# Fitting a helical minibinder to phage tail fiber protein Gp37

How do you cover a long, greasy surface when charged and polar groups interrupt it? Nonpolar side chains need close partners, while polar groups need compensation for any water they lose. That is the problem posed by this site on the long tail fiber protein Gp37 of Enterobacteria phage M1.

Our target sequence: DGRLKINKKELENGALEKVCRLKVYTYDKVKSIKDRSVIKREVGIIAQDLEKELPEAVSKVEVDGSDVLTISNSAVNALLIKAIQEMSEEIKELKTPLFTKIARKISKYFKF

Our starting binder, with 64 residues and two helices facing the target: SELERQLLRALENFIEKLAAEEKRTAEVGGNPELDDLLQQDQARAIAALSEFLRLFEAVKKANQ

Predicted complex (target, then binder):
Amino acid sequence: DGRLKINKKELENGALEKVCRLKVYTYDKVKSIKDRSVIKREVGIIAQDLEKELPEAVSKVEVDGSDVLTISNSAVNALLIKAIQEMSEEIKELKTPLFTKIARKISKYFKF
Amino acid sequence: SELERQLLRALENFIEKLAAEEKRTAEVGGNPELDDLLQQDQARAIAALSEFLRLFEAVKKANQ
């Protein structure tokens, strides 16, 4: 609800570059900072990397005496949406038959 | 060309990962296991976007 959000400012361009700088890893996830037993293998991004690109998306919480960084899923989603908008605009400007087809498919999916 | 076909497949893959992420986002929140799965879906979408962009830049360069 927009009434819960004040001092709104449109996110600046550059979101696509920020997303491209985020490396995606596969890793073994451990149970906790203190219990290093592996519980499963996951795919993800690293909160410390995200903090450099979008500090609003990262929060620190204390877990069992340790500070742990957490990621806001909604903030990452907003960054990704902005990045897609920037990409779509870049593709539209190239105006070749291939890129026009690609831009139409992106627009159809996102209703731009 | 083969590069163009790879680019179109990367686009389809990216759209597929976005659809999976959207579906999970619409699920009821508050379950830590669902948050973990959503973060994995987001990471897969980011990886797919990066691959699409790599191929997009390669096709642009080939057309120069």

Every structure and change in binding here is computed, and none is measured in the lab. Each round makes substitutions in the template, meaning the best design so far.

## Round 1: Ala43Asp + Leu49Val + Ser50Arg

With Ala43Asp + Leu49Val + Ser50Arg in place, the binder is predicted to underperform the template by a wide margin. In the template's second helix, Ala43 rests against target Val43 and Gly44, Leu49 meets target Met87, and Ser50 grazes target Val19 and Cys20. The variant cannot be placed reliably, so we can only suspect that charge suits these largely nonpolar spots poorly. We keep the starting design.

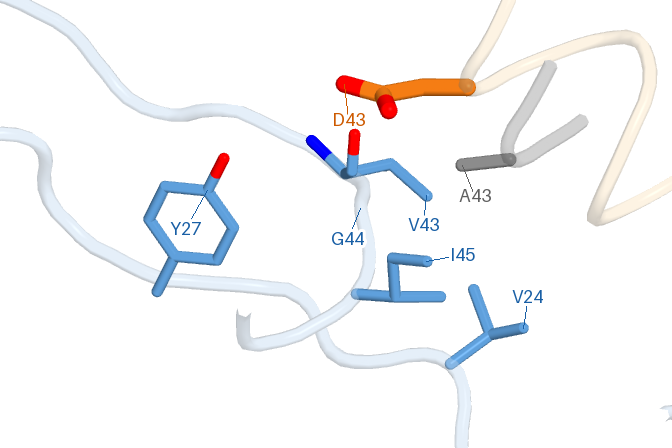
Ala43Asp beside target Val43, Gly44 and Ile45, with the old side chain gray, the new one orange and the target's residues blue. Here and below, any dashes link polar atoms that lie close in one sampled model; the text goes by what most predictions agree on, which may be fewer bonds.

## Round 2: Ala19Tyr + Glu22Ile + Ala43Trp

Carrying Ala19Tyr + Glu22Ile + Ala43Trp, the design is expected to bind far more weakly than the template, which stays. Binder Glu22 and the backbone of Ala19 originally hydrogen-bond to target Tyr109. Again no dependable complex emerges. Both rounds replace binder Ala43, suggesting that space there is tight, though neither isolates it.

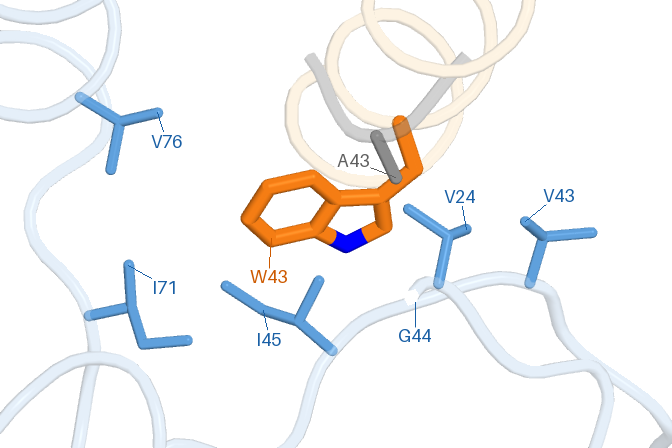
Ala43Trp with target Val24, Val43, Gly44 and Ile45.

## Round 3: Leu7Trp + Phe52Tyr

Predicted affinity after Leu7Trp + Phe52Tyr is sharply reduced. Binder Trp7 keeps leucine's contact with target Ile102 and adds Phe99. But where binder Phe52 reaches target Met87, Ile91 and Ile102, tyrosine retains only Met87. Its hydroxyl may be unwelcome in this oily patch, or the tryptophan may crowd it. Neither is kept.

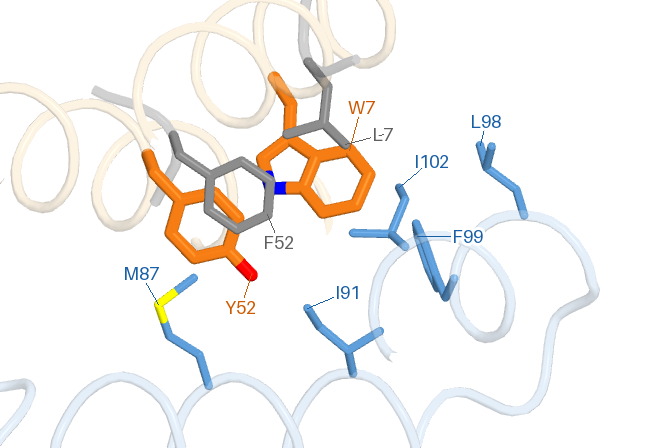
Leu7Trp + Phe52Tyr among target Met87, Ile91, Phe99 and Ile102.

## Round 4: Leu11Ala + Asp36Tyr + Leu38Thr

With Leu11Ala + Asp36Tyr + Leu38Thr, the modelled binder underperforms the template. Binder Leu11 nestles against target Ile102, Lys105 and Ile106, whereas alanine only brushes Ile102. Binder Tyr36 leans on target Lys40 but gives up aspartate's salt bridges to Lys29 and Lys40, and Thr38 loosens the contact with target Asn73. Lost packing and lost charge pairing could both matter. The template stands.

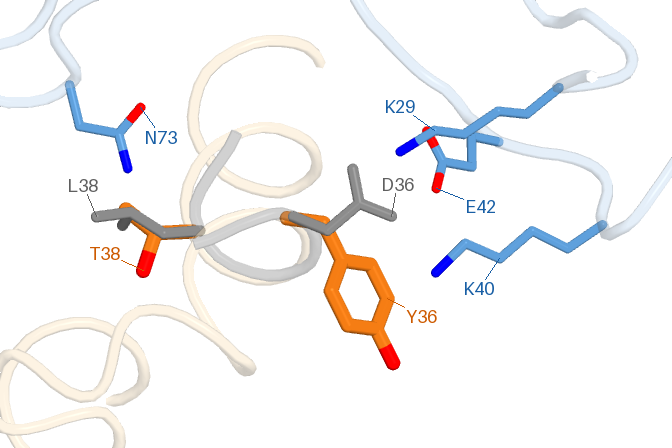
Asp36Tyr + Leu38Thr near target Lys29, Lys40, Glu42 and Asn73.

## Round 5: Leu18Met + Glu57Lys + Lys60Val

Carrying Leu18Met + Glu57Lys + Lys60Val, the design is predicted to be a stronger binder, and it becomes the template. Binder Met18 holds on to target Ile84 and Phe110 while releasing Tyr109. Binder Val60 keeps target Phe99 but loses Leu94 and a salt bridge to Glu90. Meanwhile, binder Glu57, an acid close to that same glutamate, becomes a lysine with no steady partner. Relief of repulsion is a plausible benefit, although we cannot separate the substitutions.

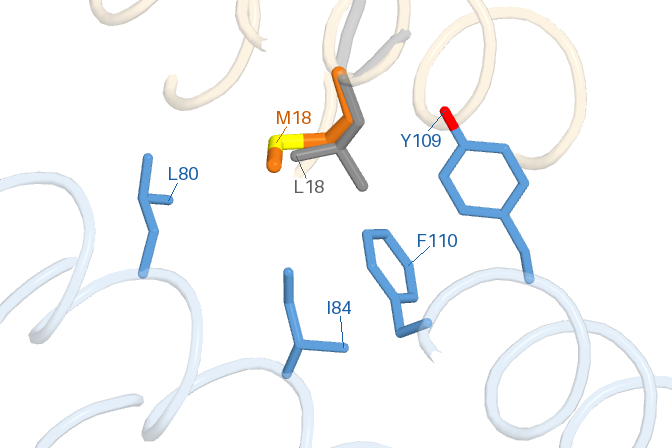
Leu18Met with target Leu80, Ile84, Tyr109 and Phe110.

## Round 6: Phe14Trp + Gln39Phe + Leu49Val

Computed affinity after Phe14Trp + Gln39Phe + Leu49Val falls steeply, so the template is retained. There, binder Phe14 lies against target Ile84 and Phe110, Gln39 hydrogen-bonds to target Asn73, and Leu49 touches target Met87. The new arrangement is uncertain, but phenylalanine cannot make that hydrogen bond, and valine is shorter than leucine and less comfortable in a helix.

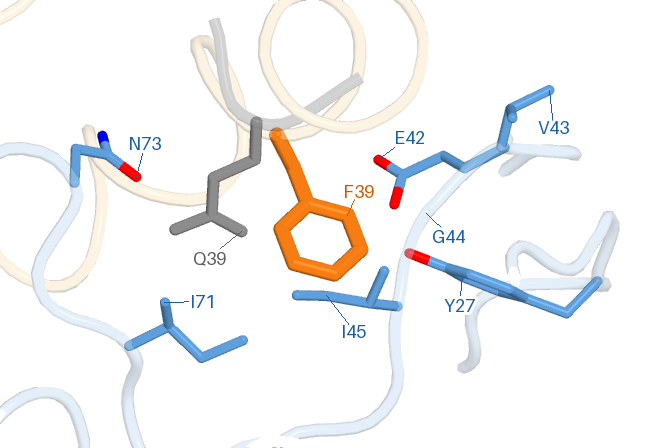
Gln39Phe near target Val43, Ile71 and Asn73.

## Round 7: Glu4Phe + Glu12Gln + Gln40Trp

With Glu4Phe + Glu12Gln + Gln40Trp in place, the binder is predicted to fall far short of the template, which we keep. Beforehand, binder Glu4 touches target Leu98, Glu12 pairs with target Lys105, and Gln40 hydrogen-bonds to the backbone of target Val43. Disturbing these polar links may be costly, but we have no trustworthy structure to check.

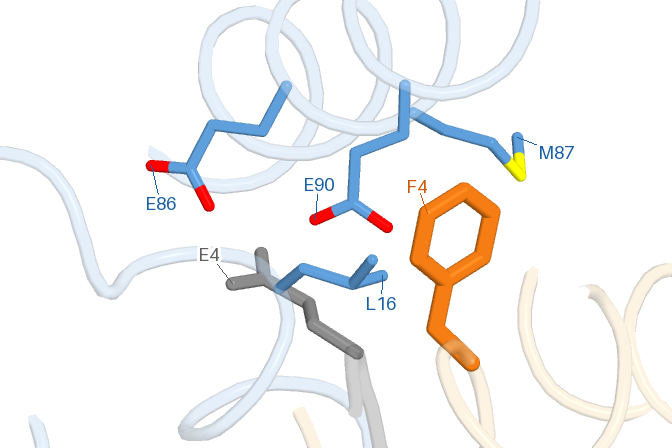
Glu4Phe, with the old binder laid onto the new pose, and target Leu16, Glu86, Met87 and Glu90.

## Round 8: Glu12Arg + Ile15Asn + Gln39Thr

Carrying Glu12Arg + Ile15Asn + Gln39Thr, the design is expected to be a much weaker binder and is set aside. Binder Thr39 preserves the hydrogen bond to target Asn73. However, Arg12 forfeits the salt bridge to target Lys105, and Asn15 merely skims target Tyr109, where isoleucine covers both Lys105 and Tyr109. The damage probably lies along the binder's first helix.

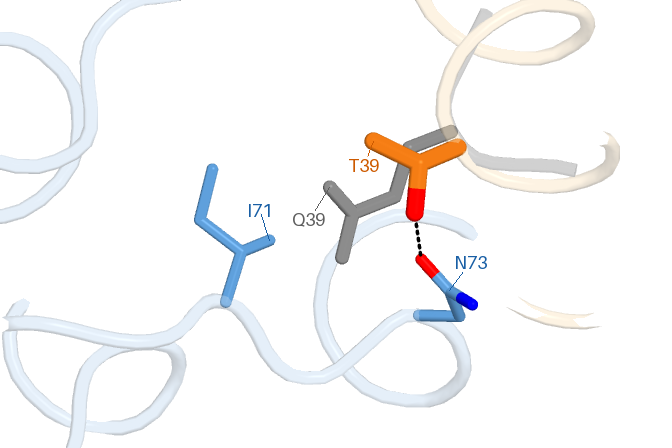
Gln39Thr beside target Ile71 and Asn73.

## Round 9: Glu22Leu + Gln40Glu

Predicted affinity after Glu22Leu + Gln40Glu is essentially unchanged, and the template stays. Binder Leu22 trades a hydrogen bond with target Tyr109 for packing against Phe110. Binder Glu40 loses the bond to target Val43's backbone and gains a salt bridge to Lys40, but sits near the target's acidic Glu42. These exchanges may roughly cancel.

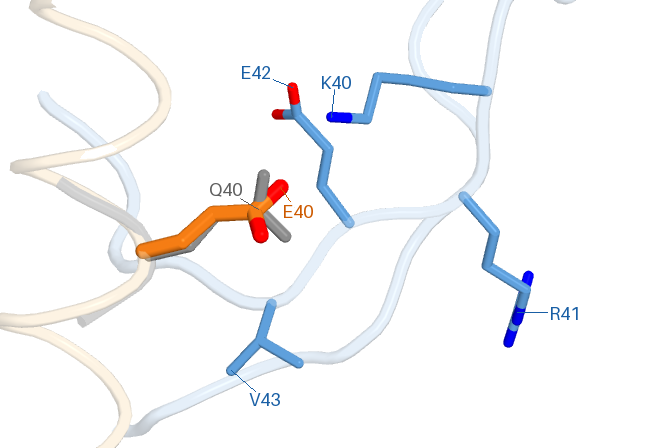
Gln40Glu alongside target Lys40, Arg41, Glu42 and Val43.

## Round 10: Ala19Val + Gln42Thr + Ile46Glu

With Ala19Val + Gln42Thr + Ile46Glu, the modelled binder greatly underperforms the template and is dropped. In the template, Ala19 grazes target Tyr109, Gln42 hydrogen-bonds to target Asn73's backbone, and Ile46 sits among target Val19, Val24, Ile45 and Leu80. Burying a carboxylate there should be expensive, although the variant's placement is too uncertain to confirm this.

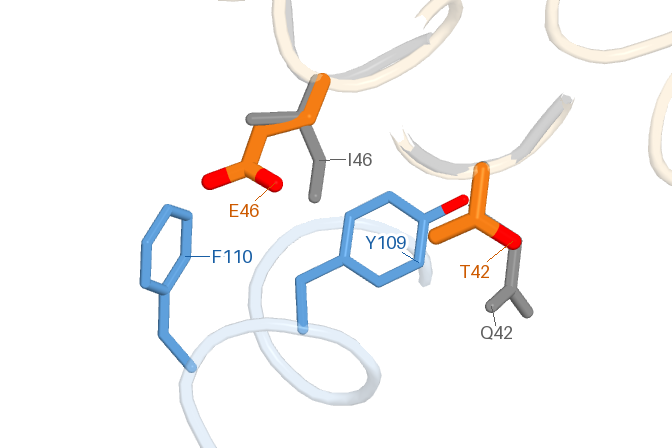
Gln42Thr + Ile46Glu, with the old binder laid onto the new pose, and target Tyr109 and Phe110.

## Round 11: Asp35Ser + Leu49Met + Leu53Tyr

Carrying Asp35Ser + Leu49Met + Leu53Tyr, the design is predicted to bind more strongly and becomes our template. Binder Ser35 hydrogen-bonds to target Asn73, which aspartate hardly reaches. Binder Met49 extends beyond target Met87 to Leu16, Val19, Ala83 and Ile84. Binder Tyr53 keeps target Leu16 and Met87, adds Cys20, and hydrogen-bonds to Glu90. A flexible chain seems to fill the space between target helices while hydroxyls find polar partners, but the credit belongs to the set.

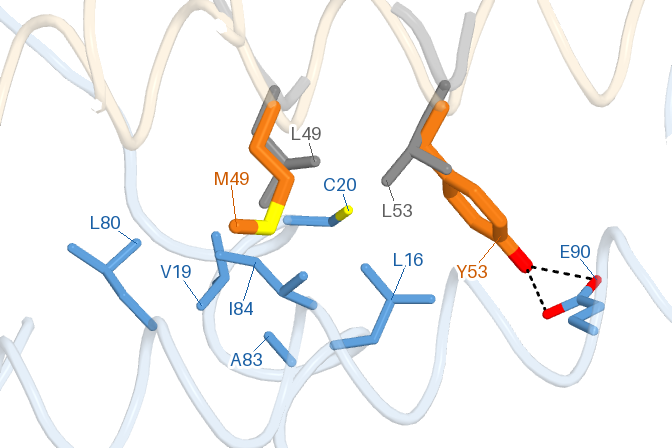
Leu49Met + Leu53Tyr among target Leu16, Val19, Cys20, Ala83, Ile84 and Glu90.

## Round 12: Ile46Met + Ser50Ala + Phe56Leu

Computed affinity after Ile46Met + Ser50Ala + Phe56Leu is about the same, so the template remains. Binder Met46 keeps isoleucine's partners except target Val24, and Ala50, like serine, touches target Cys20. Binder Leu56 retains target Ile91 and Phe99 but releases Glu90 and Leu94. These spots appear to tolerate some nonpolar reshaping.

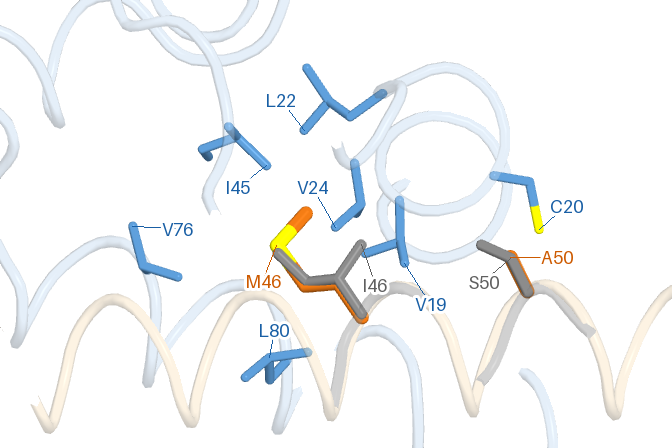
Ile46Met + Ser50Ala with target Val19, Cys20, Leu22, Val24 and Ile45.

## Round 13: Ala19Met + Glu21Val

With Ala19Met + Glu21Val in place, the binder is predicted to outperform the template slightly, and replaces it. Binder Met19 settles against target Tyr109, which alanine only grazes. Binder Val21, like glutamate, scarcely meets target Asn77, but binder Thr25 and Gln42 now hydrogen-bond to it. Losses elsewhere, including binder Ile46's contact with target Leu80, may limit the gain.

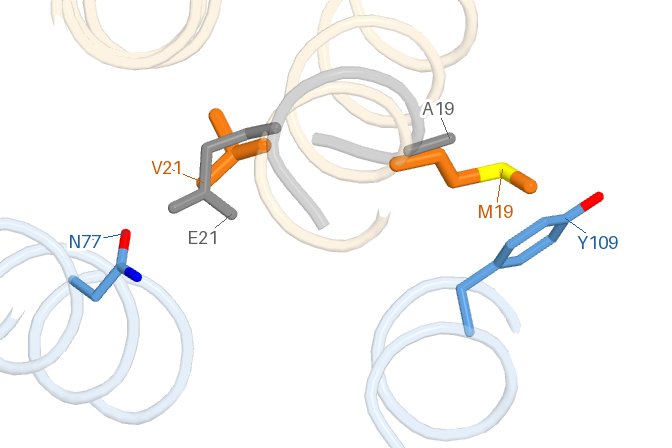
Ala19Met + Glu21Val near target Asn77 and Tyr109.

## Round 14: Ala43Gln + Met49Leu + Tyr53Asn

Carrying Ala43Gln + Met49Leu + Tyr53Asn, the design is expected to bind far more weakly and is not kept. Binder Leu49 loses target Ala83 and Ile84, and Asn53 loses target Met87 and Glu90. Binder Gln43 shifts from target Val43 toward Ile45, while Gln40 loses its bond to that valine's backbone. Thinner packing and crowding at position 43 would both fit earlier rounds.

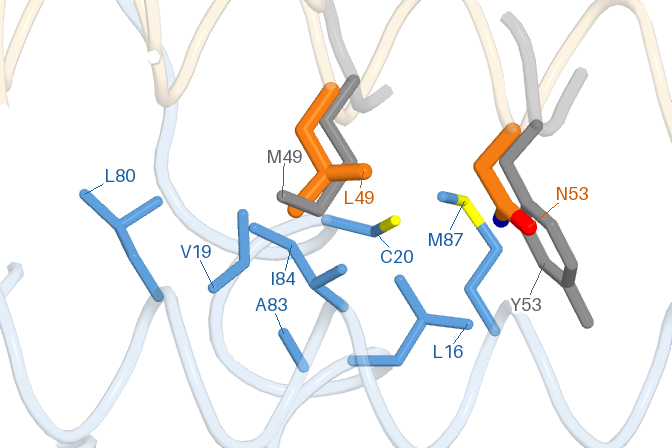
Met49Leu + Tyr53Asn among target Leu16, Cys20, Ala83, Ile84 and Met87.

## Round 15: Glu4Phe + Leu38His + Phe56Trp

Predicted affinity after Glu4Phe + Leu38His + Phe56Trp is reduced. Binder Phe4 touches target Ile102 as well as Leu98, and His38 turns packing against target Asn73 into a hydrogen bond. Yet binder Trp56 loses target Phe99, and binder Leu7, Leu8 and Leu11 all leave target Ile102. The larger rings may displace existing packing. The template holds.

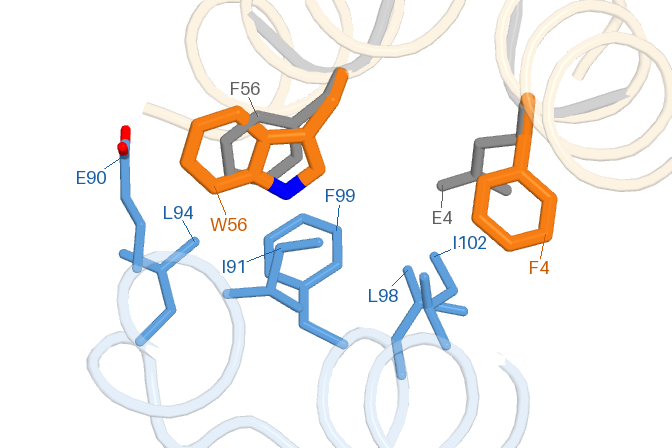
Glu4Phe + Phe56Trp with target Ile91, Leu94, Leu98, Phe99 and Ile102.

## What this target wants

The best design is that of round 13, predicted to bind far better than the start. It carries Leu18Met + Ala19Met + Glu21Val + Asp35Ser + Leu49Met + Leu53Tyr + Glu57Lys + Lys60Val.

Its sequence: SELERQLLRALENFIEKMMAVEKRTAEVGGNPELSDLLQQDQARAIAAMSEFYRLFKAVVKANQ

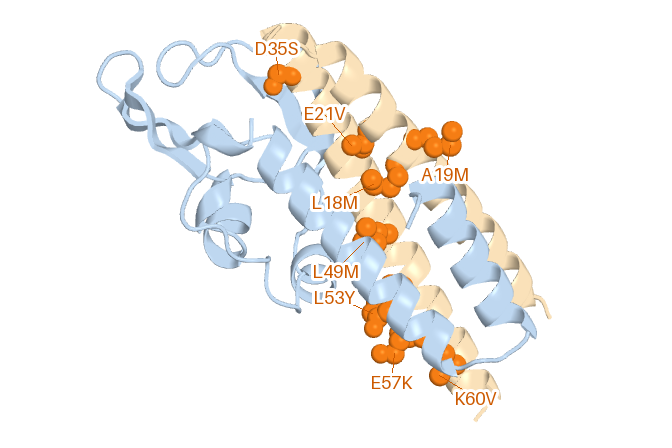
The final complex, with the target pale blue, the binder pale orange and side chains that differ from the start as orange spheres.

Because the substitutions come in groups, our lessons are inferences. On the binder's first helix, the predictions favor a nonpolar stripe of Leu7, Leu11, Phe14, Ile15, Met18 and Met19, with Glu12 facing target Lys105.

On the second helix, they favor a small alanine at 43, isoleucine or methionine at 46, a long methionine at 49, phenylalanine at 52, tyrosine at 53, and phenylalanine or leucine at 56. Around that core, binder positions 35, 39 and 42 offer hydrogen bonds to target Asn73, and Asp36 pairs with target Lys29.

The predictions disfavor designs that enlarge binder position 43, put acids at 46 or 57, shorten 11 or 49, or force larger rings into 7, 52 or 56.